# Designing a minibinder against an NAD(FAD)-dependent dehydrogenase

The binder covers a surface of an NAD(FAD)-dependent dehydrogenase where a helix lies beside short strands and loops, mixing hydrophobic side chains with polar and charged groups. The binder itself is a helical protein of 79 residues. All structures and binding outcomes here are computed, and none has been tested experimentally.

Target sequence: MKRKMTCISCPLGCQLEVEVGDNIKVSGNKCKRGEEYAKNEITNPKRIITSTVKVLGGDRPLVSVKTDKEVPKGLIFEIMKEINKAEAVAPIEIGDVIIENVLETGANVVATSKVLKAGTL

Starting binder: SEEEDAAMVAKNWTLAQVMIDPKFRRKFKEAIKGGKTEEFAEEVVKLMGDHAEIFDLSKEKKKKIVKKVFENILRPYAQ

Structure prediction before any mutation:
């Protein structure tokens, strides 16, 4: 598998080509930091997590959430388990922090939809 | 089990999309009402990306799990 990326480790902005097979081969880098950057992007991918959280006292039983920054791909399931255990109390506004610093990643789990208190007209 | 874990992830991910994306919600509703849950489940496995890729299950098994989630758990959300 081949992937193209731009190195951000230094001002040169090398255009890297990364071949992924049994080994990771990097070309296009002018320095060792470019090679290390490319290998890190392949070996430690990071992602935004999307899920839902149980809402207590809301006009809806759930609120949609996401992480407010990328987290390691290898932690997606563990973070999803934490989110699945969590409960939020209505009302909920977009941007509200539901879980602070989830699993010590530095990422917060924040609401992406609004949930009103039950019985609000 | 890994199947139960995948079902939990699929449920929560899908509901998030239903809540935030009117186009996805419309497709979801149409698939449930029209009995086309298998085709939509295949699309959802692709859209889930890494949320589905973290499970060491075949593509067909993932589709089957998502289809069951749609039919058994998520049908009320296709209002």
């Amino acid at each position: 598998m081949k992937r193209k990326m731009t190195c951000i480790s230094c001002p040169l902005g090398c255009q890297l080509e990364v071949e992924v097979g049994d080994n990771i081969k990097v070309s296009g880098n002018k320095c060792k930091r470019g090679e290390e950057y490319a290998k890190n992007e392949i070996t430690n991918p990071k992602r935004i997590i999307t899920s839902t959280v149980k809402v207590l006292g809301g006009d809806r039983p759930l609120v949609s959430v996401k992480t407010d920054k990328e987290v390691p791909k290898g932690l997606i399931f563990e973070i999803m388990k934490e989110i699945n255990k969590a409960e939020a109390v209505a009302p909920i506004e977009i941007g509200d922090v539901i879980i602070e610093n989830v699993l010590e990643t530095g990422a917060n789990v924040v609401a992406t939809s609004k949930v009103l208190k039950a019985g609000t007209l | 089990s890994e199947e139960e874990d995948a079902a939990m992830v699929a449920k929560n991910w899908t509901l998030a999309q239903v809540m935030i994306d009117p186009k996805f919600r419309r497709k979801f509703k149409e698939a449930i009402k029209g009995g086309k849950t298998e085709e939509f489940a295949e699309e959802v496995v692709k859209l889930m990306g890494d949320h589905a890729e973290i499970f060491d299950l075949s593509k067909e098994k993932k589709k089957k799990i998502v289809k069951k989630v749609f039919e058994n758990i998520l049908r009320p959300y296709a209002q």

Binder helix 1 runs from Phe77, Met80 and Asn84 on the target's helix across its strands at Thr50 to Thr52 and Leu62 to Ser64. Binder helix 4 meets target Arg47, Ile49, Thr50, Lys73, Ile76 and Phe77. Each candidate is built from and compared with the template, the best design so far.

## 1. I54L

Ile54, in binder helix 4, rests against target Lys73, Ile76 and Phe77. Replacing it with leucine is predicted to impair binding, so isoleucine stays. No reliable bound arrangement emerges. Since the two residues are isomers, side-chain shape probably matters here.

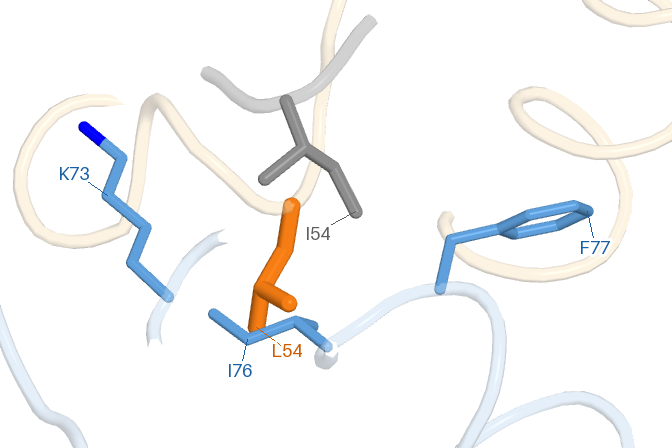
I54L overlaid on the earlier pose, with the old side chain gray, the new one orange, and target Lys73, Ile76 and Phe77 blue. In every panel, a dashed line is a polar contact in that particular model; only those that persist from model to model count as bonds in the text.

## 2. H51Q/V66A/K68F

Binder His51, in helix 4, touches target Ile49 and hydrogen-bonds to the Thr50 backbone, while Val66 and Lys68 in binder helix 5 make no stable target contact. Together the replacements are predicted to impair binding severely and are dropped. The binder cannot be placed with confidence, and the cause could lie at the interface or within its own fold.

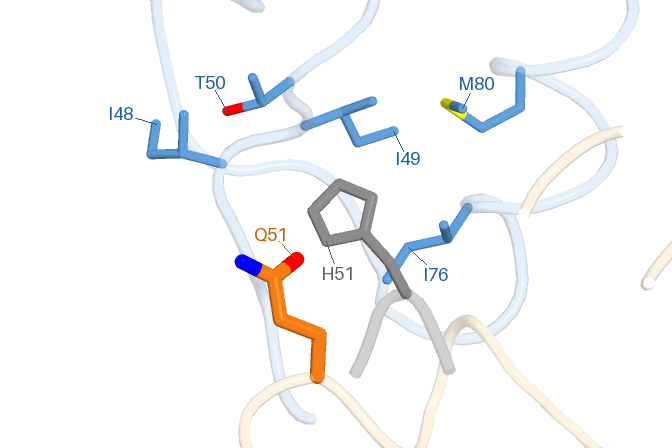
H51Q overlaid on the earlier pose, near target Ile49, Thr50, Ile76 and Met80.

## 3. W13D

Aspartate replaces Trp13, which lies against target Thr50 from binder helix 1. Predicted binding is greatly impaired, and the template is unchanged. The docking becomes uncertain. A short, charged residue may sacrifice the large ring's packing and also weaken the helix.

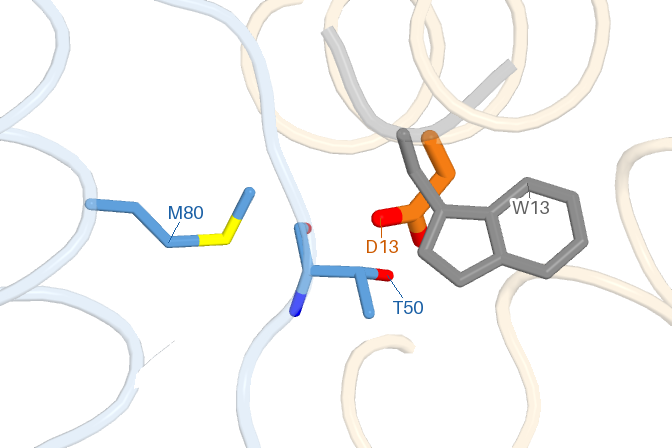
W13D with target Thr50 and Met80.

## 4. V9L

Val9 of binder helix 1 nestles against target Phe77 and Met80, and leucine adds one carbon. This is predicted to impair binding, so valine remains. There is no dependable model of the complex, but the space may be too tight for a longer side chain.

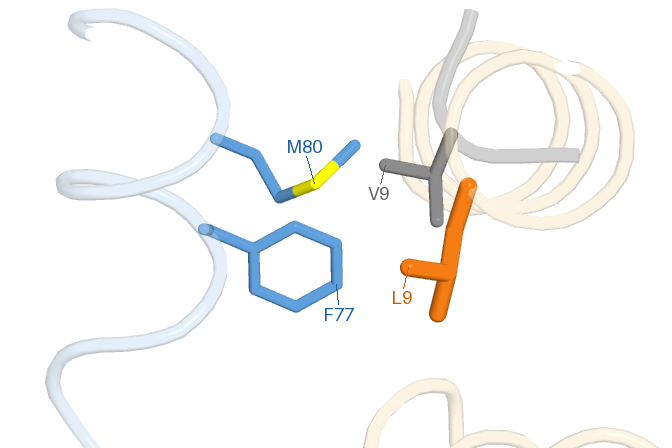
V9L with target Phe77 and Met80.

## 5. E53M

Methionine takes the place of Glu53, which forms a salt bridge from binder helix 4 to target Lys73. The candidate is set aside because predicted binding is strongly impaired. No clear binding mode appears, plausibly because a neutral side chain cannot pair with the lysine's charge.

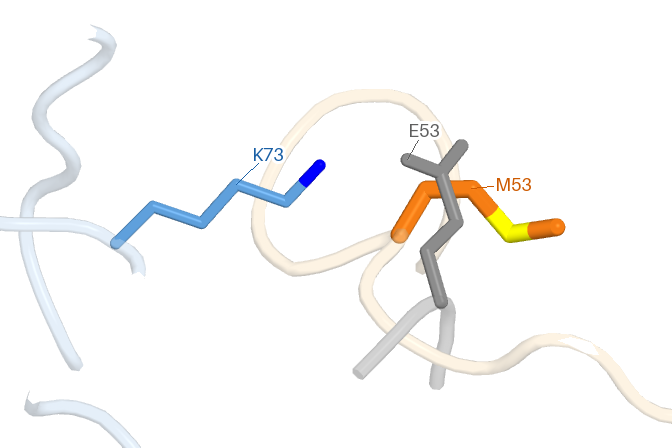
E53M with target Lys73.

## 6. H51I

Binder His51, the partner of target Ile49 and the Thr50 backbone, now changes alone. Isoleucine is predicted to impair binding and is not kept. Its contacts cannot be assigned reliably, though a hydrocarbon side chain would be unable to supply a hydrogen bond.

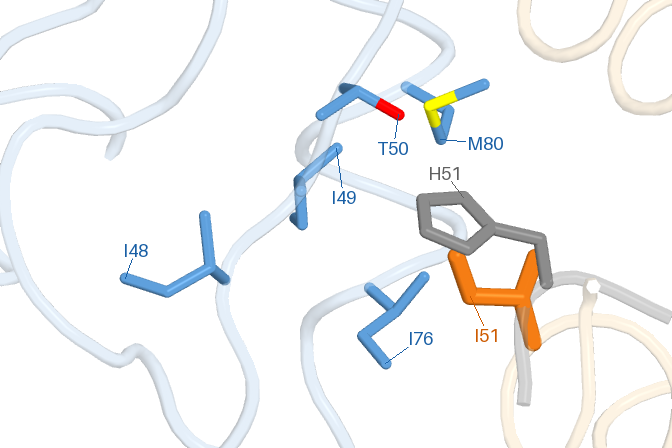
H51I with target Ile49, Thr50, Ile76 and Met80.

## 7. I20E

Glutamate replaces Ile20 in binder helix 1, which only grazes target Ser64 and Thr112. The change is predicted to improve binding, and this candidate becomes the template. Glu20 sits against both residues and hydrogen-bonds to each. A carboxylate likely suits this hydroxyl-bearing patch better than a hydrocarbon does.

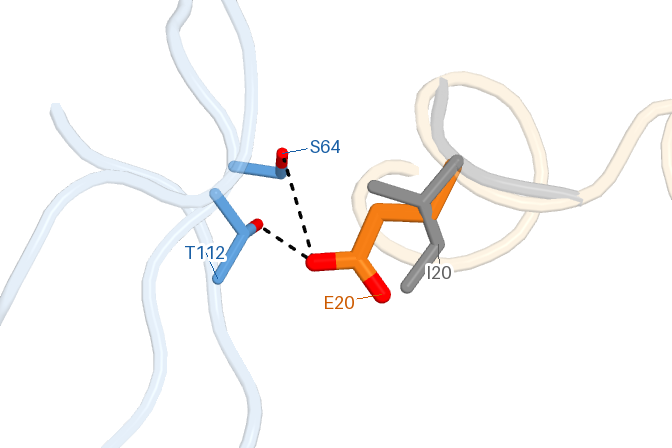
I20E with target Ser64 and Thr112.

## 8. H51Y

Binder His51, beside target Ile49 and bonded to the Thr50 backbone, becomes tyrosine. Predicted binding improves, and Tyr51 joins Glu20 in the template.

Tyrosine hydrogen-bonds to the target backbone at Ile48 and Thr50 and contacts Ile49, Ile76 and Met80. The larger ring probably helps by reaching the target's helix while keeping a polar anchor. Elsewhere, binder Ala16 gains contact with target Thr50, while binder Asn12 and Ile54 lose touch with target Ser51 and Lys73, respectively.

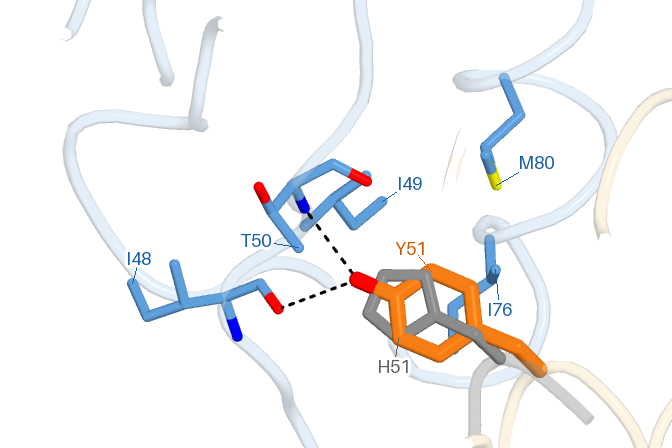
H51Y with target Ile48, Ile49, Thr50, Ile76 and Met80.

## 9. E20I/K46E/Y51Q

Binder Glu20 bonds to target Ser64 and Thr112, and binder Tyr51 spans target Ile48 to Thr50, Ile76 and Met80. Lys46, in binder helix 3, has no lasting target contact. Changing all three is predicted to impair binding sharply, so the template stands.

Ile20 hardly reaches its former partners, and Glu46 stays off the interface. Gln51 keeps target Ile49 and the Thr50 bond but loses the rest. Binder Met8 and Leu15 also shed contacts. Undoing both earlier gains likely explains the decline, although the shares cannot be separated.

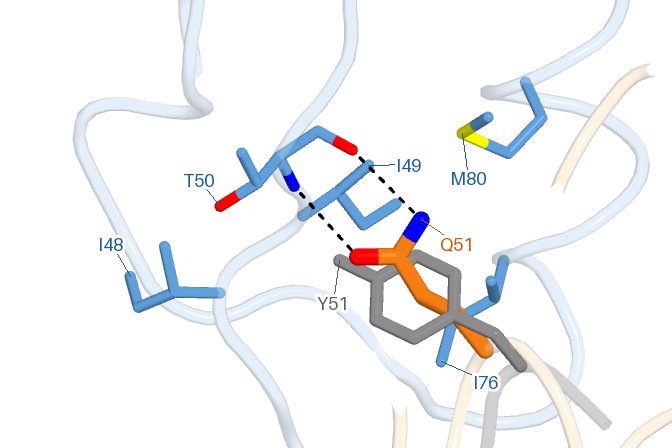
Y51Q with target Ile48, Ile49, Thr50, Ile76 and Met80.

## 10. Y51T

Threonine keeps a hydroxyl but removes the ring that binder Tyr51 sets against target Ile49, Ile76 and Met80. A large impairment of binding is predicted, and tyrosine stays. The binder finds no convincing placement. Threonine is presumably too short to combine packing with backbone hydrogen bonding.

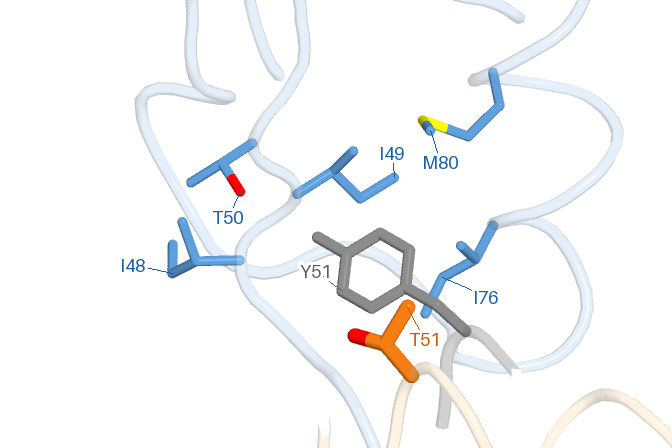
Y51T with target Ile49, Thr50, Ile76 and Met80.

## 11. E20K

This replacement reverses the charge of binder Glu20, which hydrogen-bonds to target Ser64 and Thr112. Lysine is predicted to impair binding and is discarded. It bonds to target Thr50 instead, suggesting that the original patch prefers a hydrogen-bond acceptor.

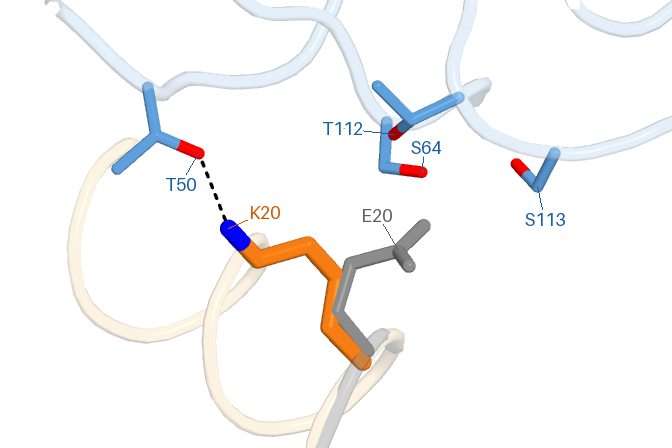
E20K with target Thr50, Ser64, Thr112 and Ser113.

## 12. M19Y

Met19, in binder helix 1, lies along target Leu62, Val63 and Ser64. With tyrosine there, predicted binding is impaired, so methionine is retained. Tyr19 touches the same residues, and binder Tyr77 gains contact with target Pro61. The contacts do not explain this result.

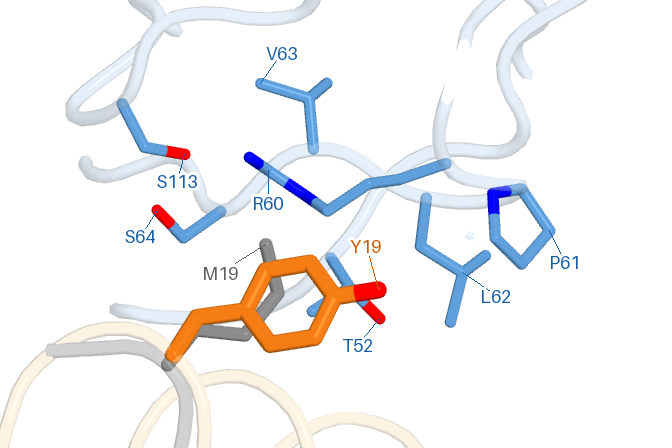
M19Y with target Pro61, Leu62, Val63 and Ser64.

## 13. A6F/R25F/K59P

Ala6, Arg25 and Lys59 sit in binder helices 1, 2 and 5, none in steady contact with the target. The combination is predicted to improve binding, and all three replacements enter the template. The new residues make no steady target contact either. An effect on the binder's fold is possible, but no single replacement can be credited.

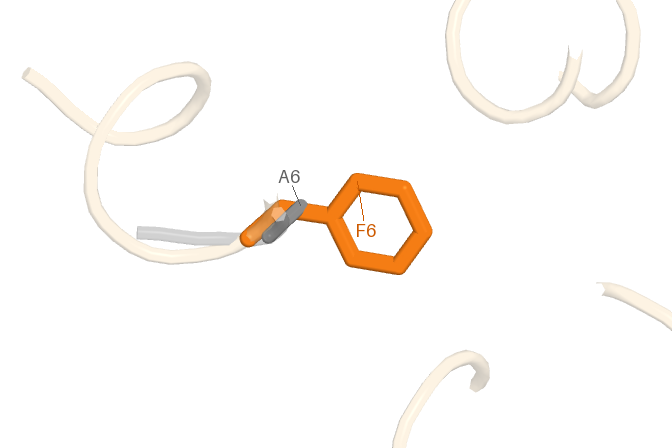
A6F, with no target residue near enough to be drawn.

## 14. L15A/E20N/F55Y

In binder helix 1, Leu15 touches target Leu62, and Glu20 bonds to target Ser64 and Thr112. Phe55, in a binder loop, meets target Phe77. These replacements are predicted to impair binding heavily, and none is carried forward.

Ala15 touches target Thr52 instead, Asn20 bonds only to target Ser64, and Tyr55 still meets target Phe77. Binder Ala16 and Tyr77 lose target Thr50 and Leu62, respectively. The shorter side chains may loosen the hold on the strands, though their effects are not isolated.

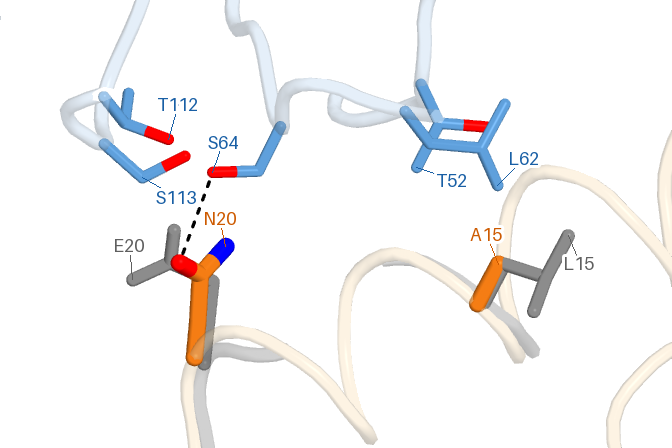
L15A/E20N with target Thr52, Leu62, Ser64 and Thr112.

## 15. Y51V

Valine replaces binder Tyr51, which contacts target Ile49, Ile76 and Met80 and bonds to the Thr50 backbone. Predicted binding is severely impaired, leaving the template as it is. No trustworthy complex results. As with isoleucine and threonine, a beta-branched side chain seems a poor substitute for a polar ring.

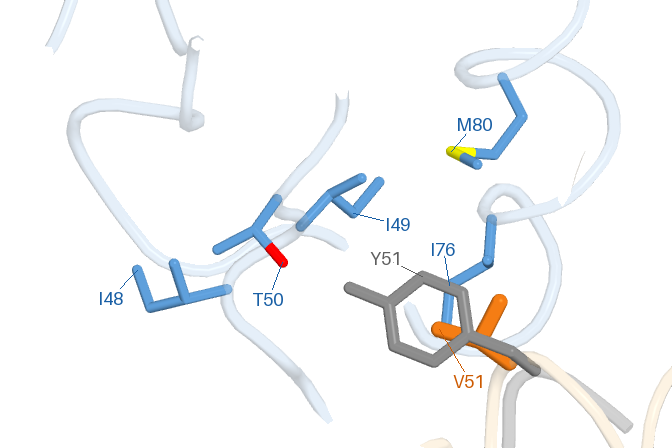
Y51V with target Ile49, Thr50, Ile76 and Met80.

## 16. A16Y/E20D/D50L

In binder helix 1, Ala16 fits against target Thr50 and Ser51, and Glu20 bonds to target Ser64 and Thr112. Asp50, in binder helix 4, forms salt bridges with target Arg47 and Lys73. The candidate is predicted to impair binding greatly and is dropped. Its position on the target is unresolved. Crowding by tyrosine, the shorter reach of aspartate and the lost salt bridges could each contribute.

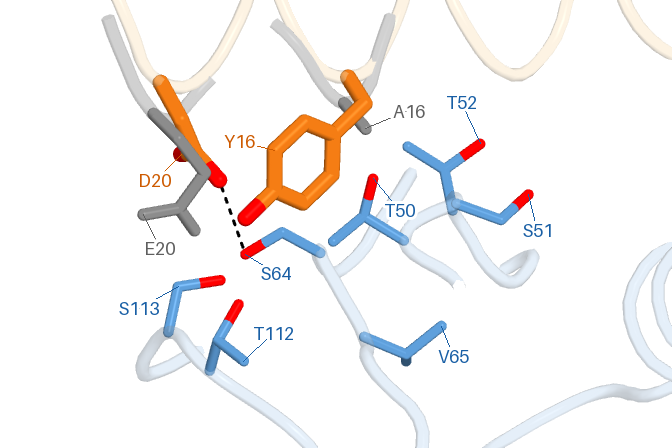
A16Y/E20D with target Thr50, Ser51, Ser64 and Thr112.

## What the predictions favor

The best design is candidate 13, which carries A6F/I20E/R25F/H51Y/K59P. Its interface is modelled with confidence, and it is predicted to bind far better than the starting design.

Final binder: SEEEDFAMVAKNWTLAQVMEDPKFFRKFKEAIKGGKTEEFAEEVVKLMGDYAEIFDLSPEKKKKIVKKVFENILRPYAQ

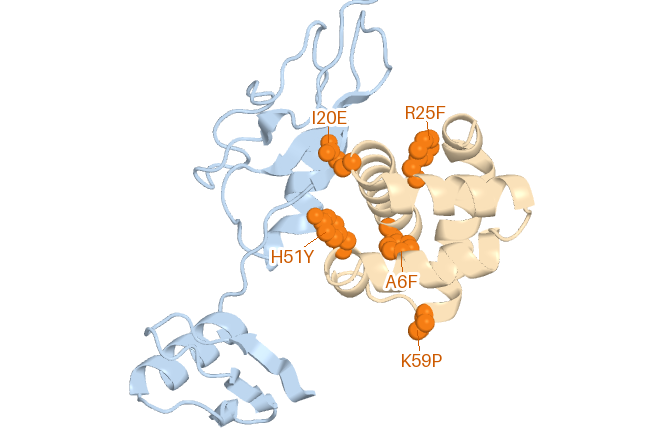
The final complex, with the target pale blue, the binder pale orange, and side chains that differ from the start as orange spheres.

The predictions favor a hydrophobic center, with binder Met8, Val9, Ile54 and Phe55 gathered around target Phe77. Fit appears to matter, since even leucine is disfavored at positions 9 and 54. Binder position 51 does best with tyrosine, which reaches target Ile49, Ile76 and Met80 while bonding to the Thr50 backbone. Along the target's strands, the favored binder keeps Leu15, a small Ala16 and a flexible Met19.

Around this center, the predictions favor matched polar groups: binder Glu20 for target Ser64 and Thr112, binder Asn12 for target Thr52 and Asn84, and binder Asp50 for target Arg47 and Lys73. Of these, only position 20 is varied alone.

In the binder, the predictions argue against beta-branched residues at 51, lysine or isoleucine at 20, and tyrosine at 19. They also favor keeping Trp13 and Glu53: neither holds a steady target contact in the final model, yet W13D and E53M each greatly impair the predicted binding of the starting design.